Exploring a minibinder for a bacterial phosphoesterase

The target is a bacterial phosphoesterase, or possibly one domain of it: MKKIGVISDTHLSESGKRGIPERVFDYFRGVDFILHAGDFTSRRAINDLQVIAPVIGVRGNNDPAHLELPRSRRIGVEGVVIGLCHGDRGESLHQKPLGQFAGNNSTAANALSLFQFEDDIDCLIFGHSHNPLVAWHRHNGRQILFLNPGSPTDKRFGPYFGCALLTIEGDRIEPQLWTW

The starting minibinder is: MSKEIIEILQTIADEEVLEEAMKNMEENVKGIVDDYKSDGYDNITVTRKSKPDEDGENITFTIEIEVDV

Here is the predicted structure of the unmutated complex.
């Protein structure tokens, strides 16, 4: 069994007053690692979160090149495969994402466009919109979990901050999303 | 502190049925949160959990709404 902290869009400057809220450290206590869906803005979020567990991230549209983050990652965890990207842009699709869900959510559509042709993806984690989301979608007889943790520090025009946890055991994945 | 718990068992047989069920669930959560806010409660945390069953035929959704009074 693996426990994974999921966080995004922390937008922390090196010297700013805003920091990772204390509740995130409580929610992430004892996780095996942390996935960050991009827009760190500086190394501060990495430095602060790494006291809990290793931080694995992707590059968001506001991340400087010197952070040396890839645009996407495909991560195997036990029997589960996770696609991780920011969701600020995607690739051209030969066919639209399935259902109304992805058609009504451009960041989800971007994330799906990067991983749609990989038949083994079980979970798509993305950020960018600052809008917390947990949704299940059935595609070609497989369940796919869509997860945007939101931002714990910057909700933009949305009503909620957020972060999430994944519990993985074999091929089973169980999301837990907090919004406040 | 006040805490409400909503538990929903949802069949996964049809993509459109599942998508509509999740949409309706989120609308209900929003309604409850908005009612607390209109009553003057500002410190609200929503925890959303979901768990597919072993055979993958159903998902249990558990929503916990905590209000700091």
């Amino acid at each position: 069994m693996k426990k994974i902290g999921v966080i995004s869009d922390t937008h922390l400057s090196e010297s700013g007053k805003r920091g990772i809220p204390e509740r995130v450290f409580d929610y992430f206590r004892g996780v095996d690692f942390i996935l960050h869906a991009g827009d760190f803005t500086s190394r501060r979020a990495i430095n602060d979160l790494q006291v809990i567990a290793p931080v694995i991230g992707v590059r968001g549209n506001n991340d400087p090149a010197h952070l040396e983050l890839p645009r996407s990652r495909r991560i195997g965890v036990e029997g589960v495969v996770i696609g991780l990207c920011h969701g600020d842009r995607g690739e051209s699709l030969h066919q639209k994402p399935l259902g109304q869900f992805a058609g009504n959510n451009s960041t989800a559509a971007n994330a799906l466009s990067l991983f749609q042709f990989e038949d083994d993806i079980d979970c798509l984690i993305f950020g960018h919109s600052h809008n917390p989301l947990v949704a299940w979608h059935r595609h070609n007889g497989r369940q796919i979990l869509f997860l945007n943790p939101g931002s714990p520090t910057d909700k933009r025009f949305g009503p909620y901050f957020g972060c999430a946890l994944l519990t993985i055991e074999g091929d089973r994945i169980e999301p837990q999303l907090w919004t406040w | 502190m006040s805490k409400e718990i909503i538990e929903i068992l949802q069949t996964i047989a049809d993509e459109e049925v599942l998508e509509e069920a999740m949409k309706n669930m989120e609308e209900n959560v929003k309604g409850i949160v908005d009612d607390y806010k209109s009553d003057g409660y500002d410190n609200i945390t929503v925890t959303r959990k979901s768990k597919p069953d072993e055979d993958g035929e159903n998902i249990t959704f558990t929503i916990e709404i905590e209000v700091d009074v």

All structures and changes in binding described here are computed, not measured.

Round 1. True or false: compared with the reference (the best design so far), the binder substitution Ile44→Lys changes binding very little?

Prediction: False; binding deteriorates sharply. Ile44, on the binder's second strand, only grazes target Thr179 and Trp180, yet the lysine variant has no reliable docked structure. Such light contacts do not explain the loss.

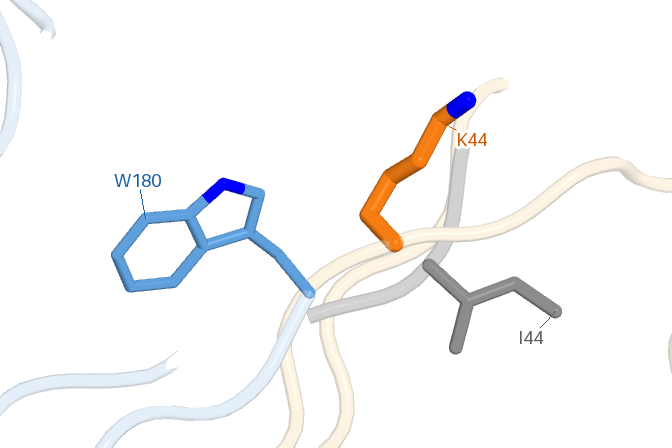
Ile44→Lys laid onto the earlier pose near Trp180, with the old side chain gray, the new one orange and the target blue. The close-ups each come from a single predicted structure, whose polar contacts are dashed; the text goes by what most predictions agree on, which may be fewer bonds.

Round 2. What is the impact of Glu15→Arg on binding strength?

Prediction: Binding strength decreases greatly. Glu15, in the binder's first helix, lies against target Arg138. The substitution would put two positive charges together, which may be why no dependable pose emerges.

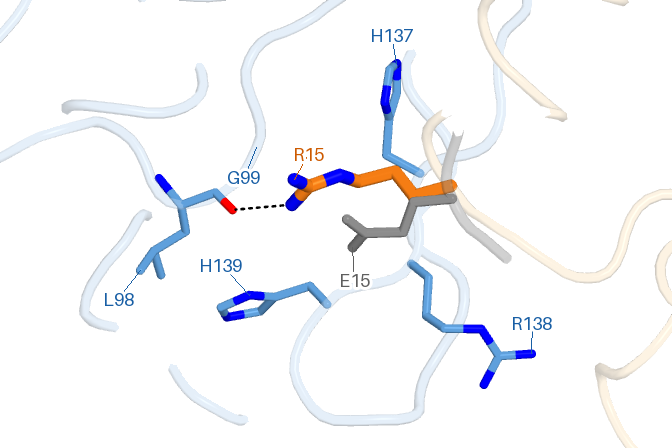
Glu15→Arg with target His137, Arg138 and His139.

Round 3. Imagine a binder that differs from the reference only by Glu15→Ile. How would its affinity compare?

Prediction: Lower affinity. Isoleucine leaves target Arg138 for Ala102 and His137, while binder Met22, Ser50 and Phe61 lose their packing against target Trp136. Since a neutral residue also falls short, the acid itself appears useful.

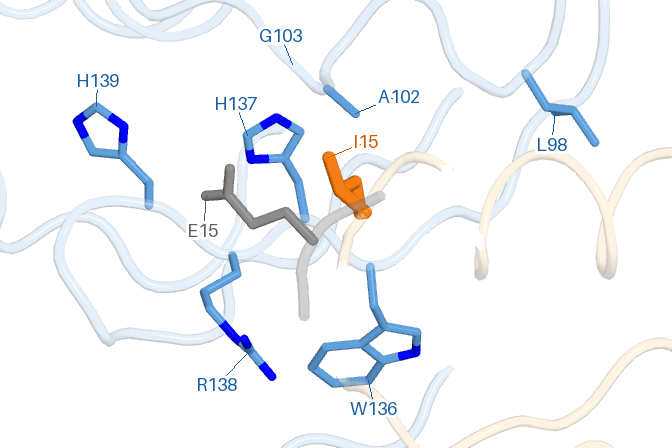
Glu15→Ile with target Ala102, His137 and Arg138.

Round 4. If we introduced Leu18→Phe and Val46→Ile, should we expect the binder to improve?

Prediction: No, expect no meaningful change. In the first helix, Phe18 only brushes target Trp136, where leucine packed. On the second strand, Ile46 keeps the backbone hydrogen bond to target Thr179 and reaches Tyr160. Binder Ile12 and Gly56 gain contacts while Met22 loses its own, so the effects may cancel. The starting design remains the reference.

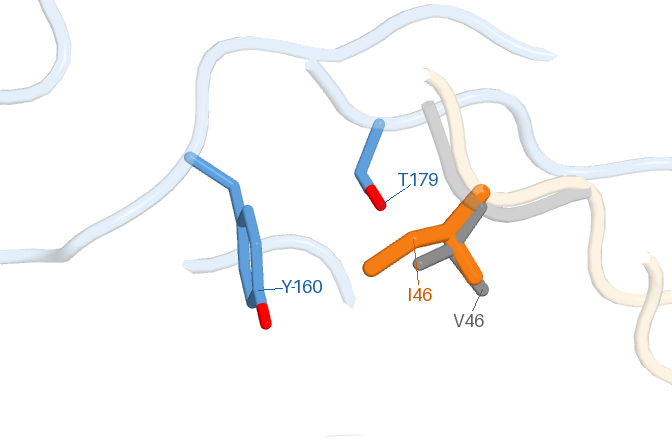
Val46→Ile with target Tyr160 and Thr179.

Round 5. Were the binder to carry Thr45→Val and Ser50→Pro, how would it fare?

Prediction: Likely far worse than the reference, with no trustworthy pose. On the second strand, Thr45 hydrogen-bonds to target Arg23, and Ser50 to Trp136 and the Pro175 backbone. Both hydroxyls disappear, and proline lacks the backbone NH used in strand pairing. Either substitution could be responsible.

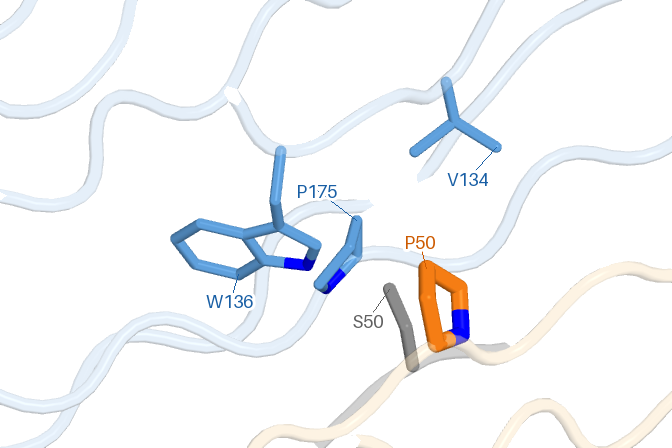
Ser50→Pro with target Val134, Trp136 and Pro175.

Round 6. True or false: Pro52→Leu changes binding very little?

Prediction: False; binding improves. Pro52, on the second strand, touches target Trp136 and hydrogen-bonds through its backbone to Arg172. Leucine gives up that bond but rests against both Trp136 and Gln143. Its longer nonpolar side chain may fill this spot better, although binder Leu18, Met22 and Phe61 lose packing on target Trp136. This becomes the reference.

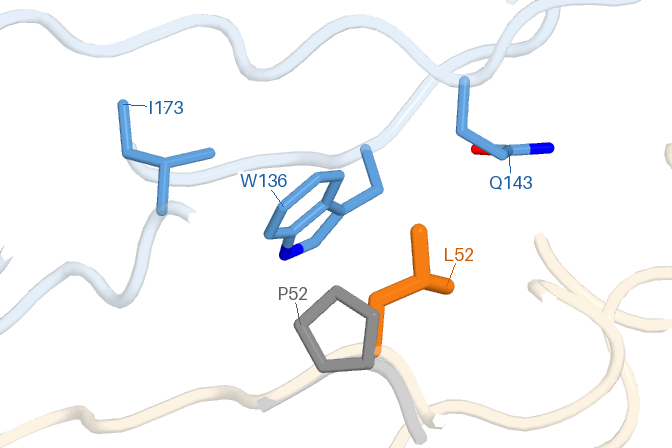
Pro52→Leu with target Trp136, Gln143 and Ile173.

Round 7. What does Arg48→His do to binding strength?

Prediction: Binding strength decreases. From the second strand, Arg48 lies across target Val134 and Leu177 and hydrogen-bonds to Thr179. Histidine keeps the packing and backbone bond with Leu177 and touches Leu98, but loses Val134 and Thr179. It probably lacks arginine's reach.

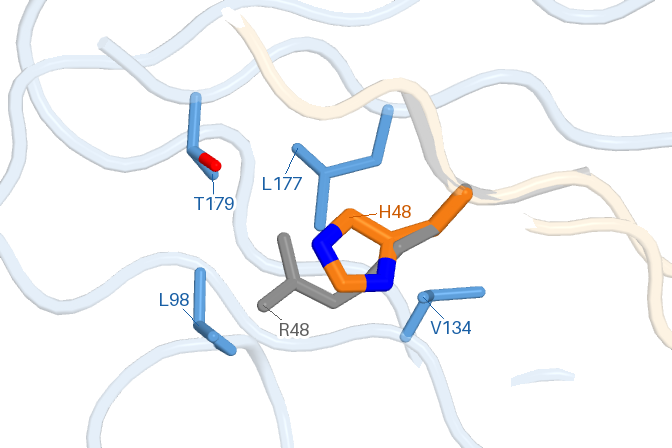
Arg48→His with target Leu98, Val134, Leu177 and Thr179.

Round 8. Imagine a version with Ile12→Asp and Met22→Trp. How would its affinity compare?

Prediction: Much lower affinity, and the docking is uncertain. Ile12, in a loop, sits against target Gln143, and Met22, in the first helix, against Ala135. A charge at the first contact or a bulky ring at the second could be disruptive.

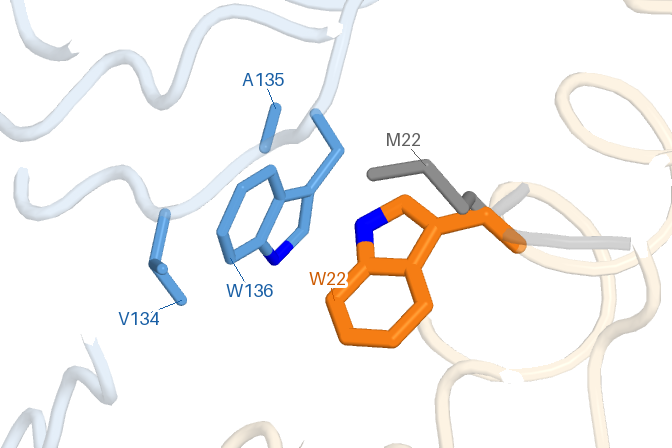
Met22→Trp laid onto the earlier pose near target Val134, Ala135 and Trp136.

Round 9. Should we expect improvement from Lys49→Glu together with Phe61→Leu?

Prediction: No, expect a steep decline, without a convincing pose. Lys49, on the second strand, leans on target Gln176, while Phe61, on the third, just reaches Trp136. Glutamate might be repelled by nearby target Glu174, but the loss of the aromatic ring could also matter.

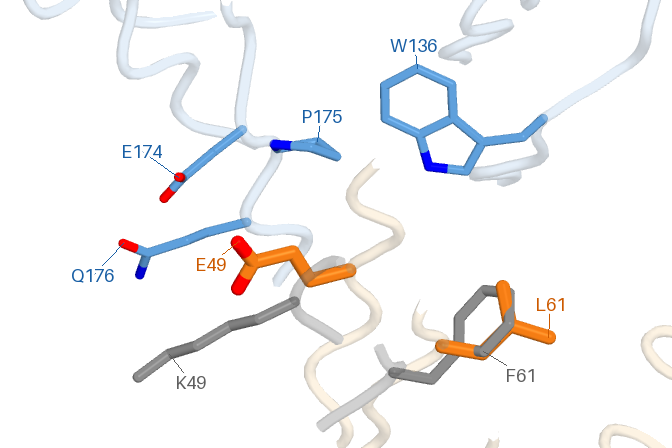
Lys49→Glu and Phe61→Leu laid onto the earlier pose near target Trp136, Glu174 and Gln176.

Round 10. How would the binder fare with Glu19→Gln and Lys51→His?

Prediction: Likely better than the reference. Glu19, in the first helix, hardly meets target His137. Glutamine hydrogen-bonds to it and to the Trp136 backbone, and nestles against Ala102 and Gly103. An amide can donate hydrogen bonds as well as accept them, which may suit this site.

On the second strand, His51 still touches target Glu174 but lacks lysine's salt bridge. Binder Ile12 gains a backbone bond to target Arg138, and binder Met22 returns to target Trp136. The two substitutions share the credit, and both enter the reference.

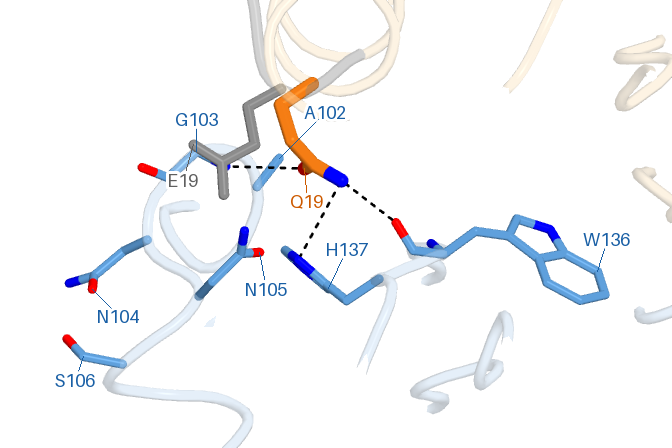
Glu19→Gln with target Ala102, Gly103, Trp136 and His137.

Round 11. True or false: combining Gln19→Phe with His51→Lys changes binding very little?

Prediction: False; binding deteriorates badly. Lys51 restores the salt bridge to target Glu174, but Phe19 loses glutamine's hydrogen bonds and contacts target Gln100 and Phe101 instead. Binder Ile12 and Glu15 also lose their hydrogen bonds to target Arg138.

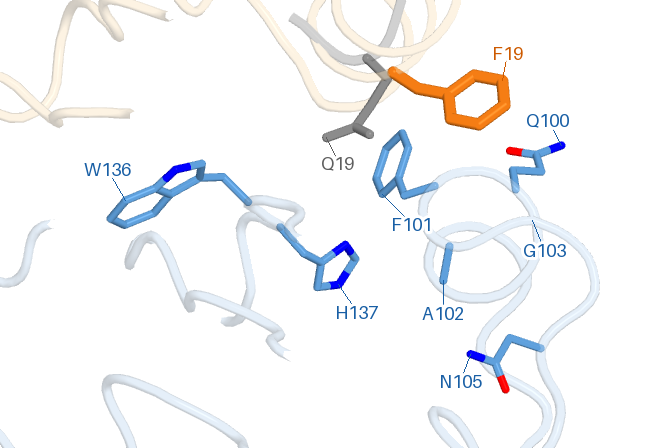
Gln19→Phe with target Gln100, Phe101, Trp136 and His137.

Round 12. What is the impact of Gln19→Phe alone?

Prediction: Binding strength again falls steeply. The ring meets target Gln100 and Phe101, and the same bonds to Trp136, His137 and Arg138 vanish. This substitution is therefore enough to produce a large loss, suggesting that nonpolar bulk cannot replace the amide's hydrogen bonds.

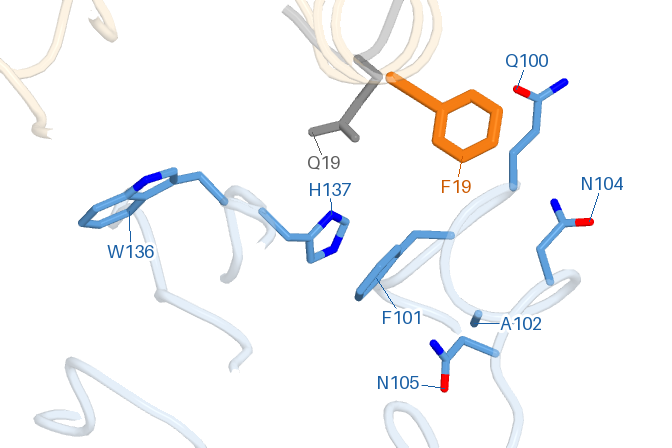
Gln19→Phe alone, with target Gln100, Phe101 and His137.

Round 13. Imagine the reference with Val46→Ser and Ser50→Lys. How would affinity compare?

Prediction: Far lower affinity, with no credible placement on the target. Both positions pair with the target backbone, at Thr179 and Pro175 respectively. Serine favors strands less than valine does, and lysine may be too long to fit beside target Trp136. Their effects cannot be separated.

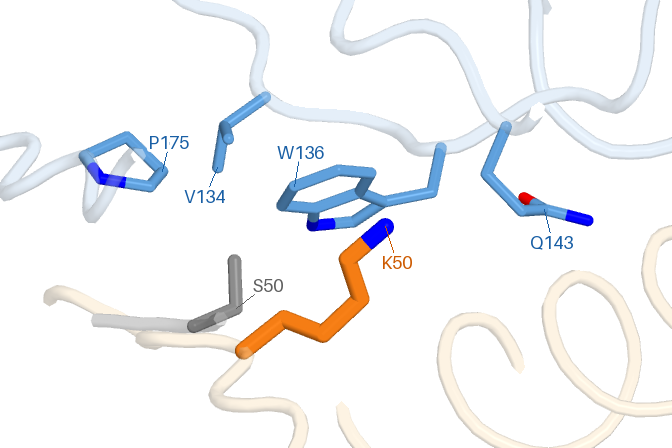
Ser50→Lys laid onto the earlier pose near target Val134, Trp136 and Pro175.

Round 14. If we introduced Arg48→Trp, should we expect improvement?

Prediction: No, expect a large decline. No well-defined complex emerges. Tryptophan is large but rigid, and probably cannot follow arginine's path over target Val134 and Leu177 to Thr179. Together with histidine, it suggests that rings suit this position poorly.

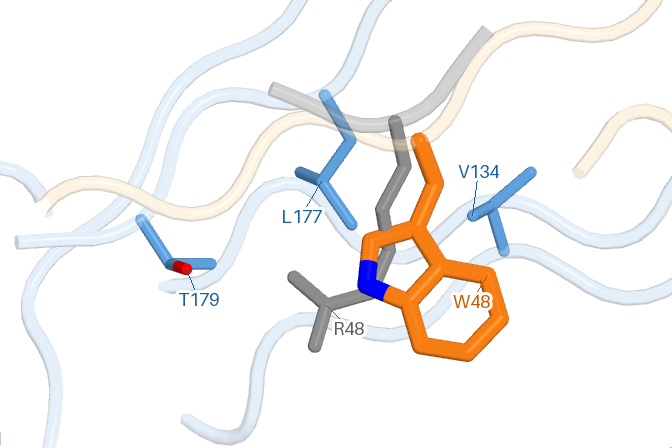
Arg48→Trp laid onto the earlier pose near target Val134, Leu177 and Thr179.

Round 15. Were the binder to carry Phe61→Tyr, how would it fare?

Prediction: Likely worse than the reference. Phenylalanine packs against target Trp136, whereas tyrosine hydrogen-bonds to its backbone. Binder Gln19 loses its own bond to that backbone, so the new hydroxyl may be competing with it. The bonds from binder Ile12 and Glu15 to target Arg138 also go, and new contacts at binder Ser50 and His51 do not compensate.

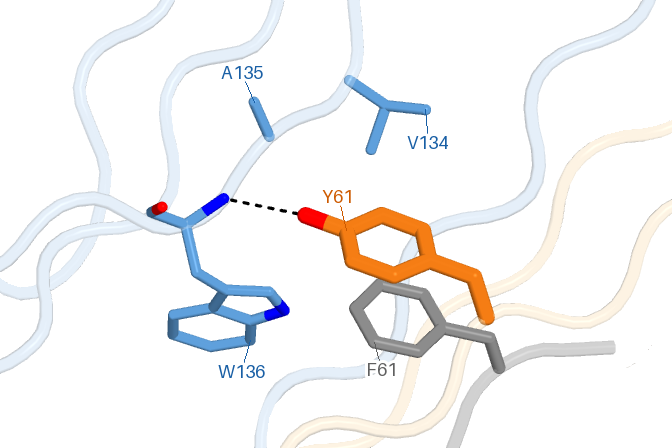
Phe61→Tyr with target Val134, Ala135 and Trp136.

Round 16. True or false: Met22→Phe with His51→Leu changes binding very little?

Prediction: False; binding deteriorates greatly, and the pose is unreliable. Flexible Met22 fits against target Trp136, where a stiff ring may not. Leucine, meanwhile, offers no polar group to target Glu174, which His51 touches. Either or both could cause the loss.

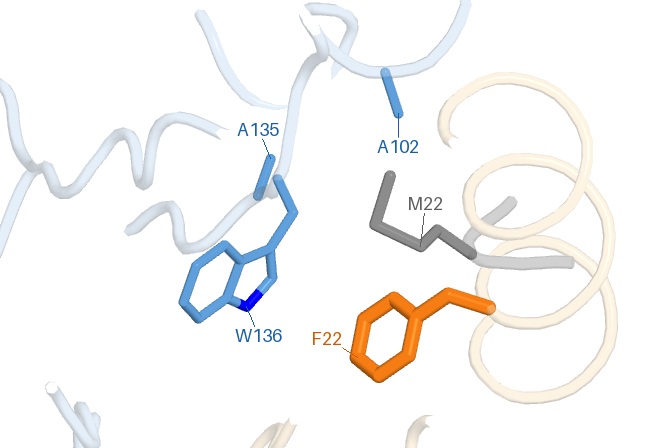
Met22→Phe laid onto the earlier pose near target Ala102, Ala135 and Trp136.

Round 17. How do Ser50→Ala and Phe61→Trp together affect binding strength?

Prediction: Binding strength drops sharply, and the binder shifts position. Both original residues contact target Trp136. Ala50 loses serine's hydrogen bonds and only skims target Pro175, while Trp61 finds no consistent partner. Binder Gln19 and Met22 also lose their hold on target Trp136, suggesting that these contacts depend on one another.

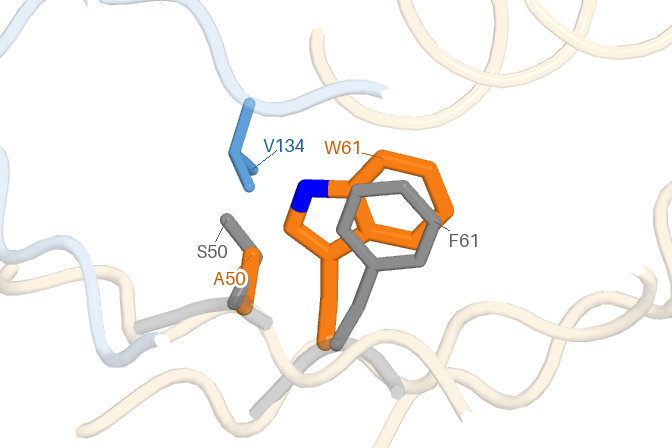
Ser50→Ala and Phe61→Trp near target Val134, with the old binder laid onto the new pose.

Round 18. Imagine a version with Glu15→Lys and Arg48→Ala. How would its affinity compare?

Prediction: Much lower affinity, with no settled pose. Lysine puts a positive charge where Glu15 touches target Arg138 and hydrogen-bonds to its backbone. Alanine removes the long side chain spanning target Val134, Leu177 and Thr179. Both positions proved sensitive on their own, so both may contribute.

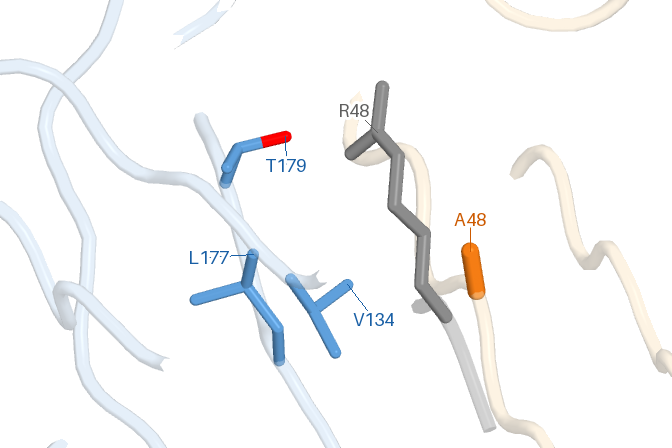
Arg48→Ala laid onto the earlier pose near target Val134, Leu177 and Thr179.

The best design comes from round 10 and carries Glu19→Gln, Lys51→His and Pro52→Leu. It is predicted to bind far better than the starting design, with a confidently modelled interface.

Its sequence is: MSKEIIEILQTIADEEVLQEAMKNMEENVKGIVDDYKSDGYDNITVTRKSHLDEDGENITFTIEIEVDV

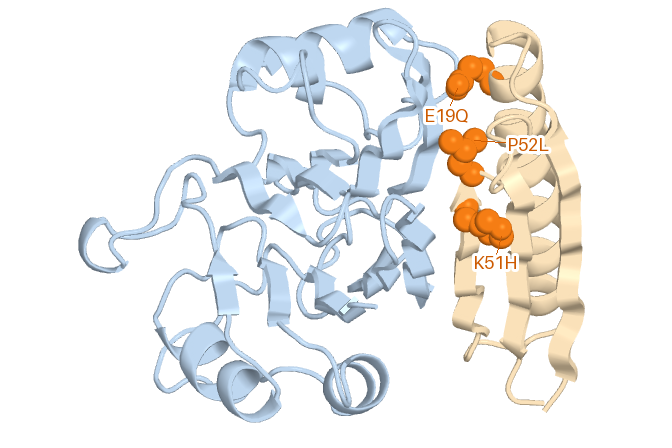
The final complex, with the target pale blue, the binder pale orange and the substituted side chains as orange spheres.

The predictions favor a binder that pairs a strand with target Pro175, Leu177 and Thr179, using the backbone of binder positions 50, 48 and 46. Along that strand, long, flexible Arg48 does better than either ring tried, and Leu52 does better than proline beside target Trp136 and Gln143. Small hydroxyl side chains at binder positions 45 and 50 supply hydrogen bonds, though they were only changed alongside other residues.

Target Trp136 is the other anchor, surrounded by binder Met22, Ser50, Leu52, Ile59 and Phe61. From the binder's helix, the predictions favor an acid at 15 beside target Arg138, and glutamine at 19 bridging target Trp136 and His137.

They disfavor positive or nonpolar residues at binder position 15, phenylalanine at 19, lysine at 44 and tyrosine at 61. Paired substitutions also suggest caution with aromatic rings at 22 and with replacing Ser50.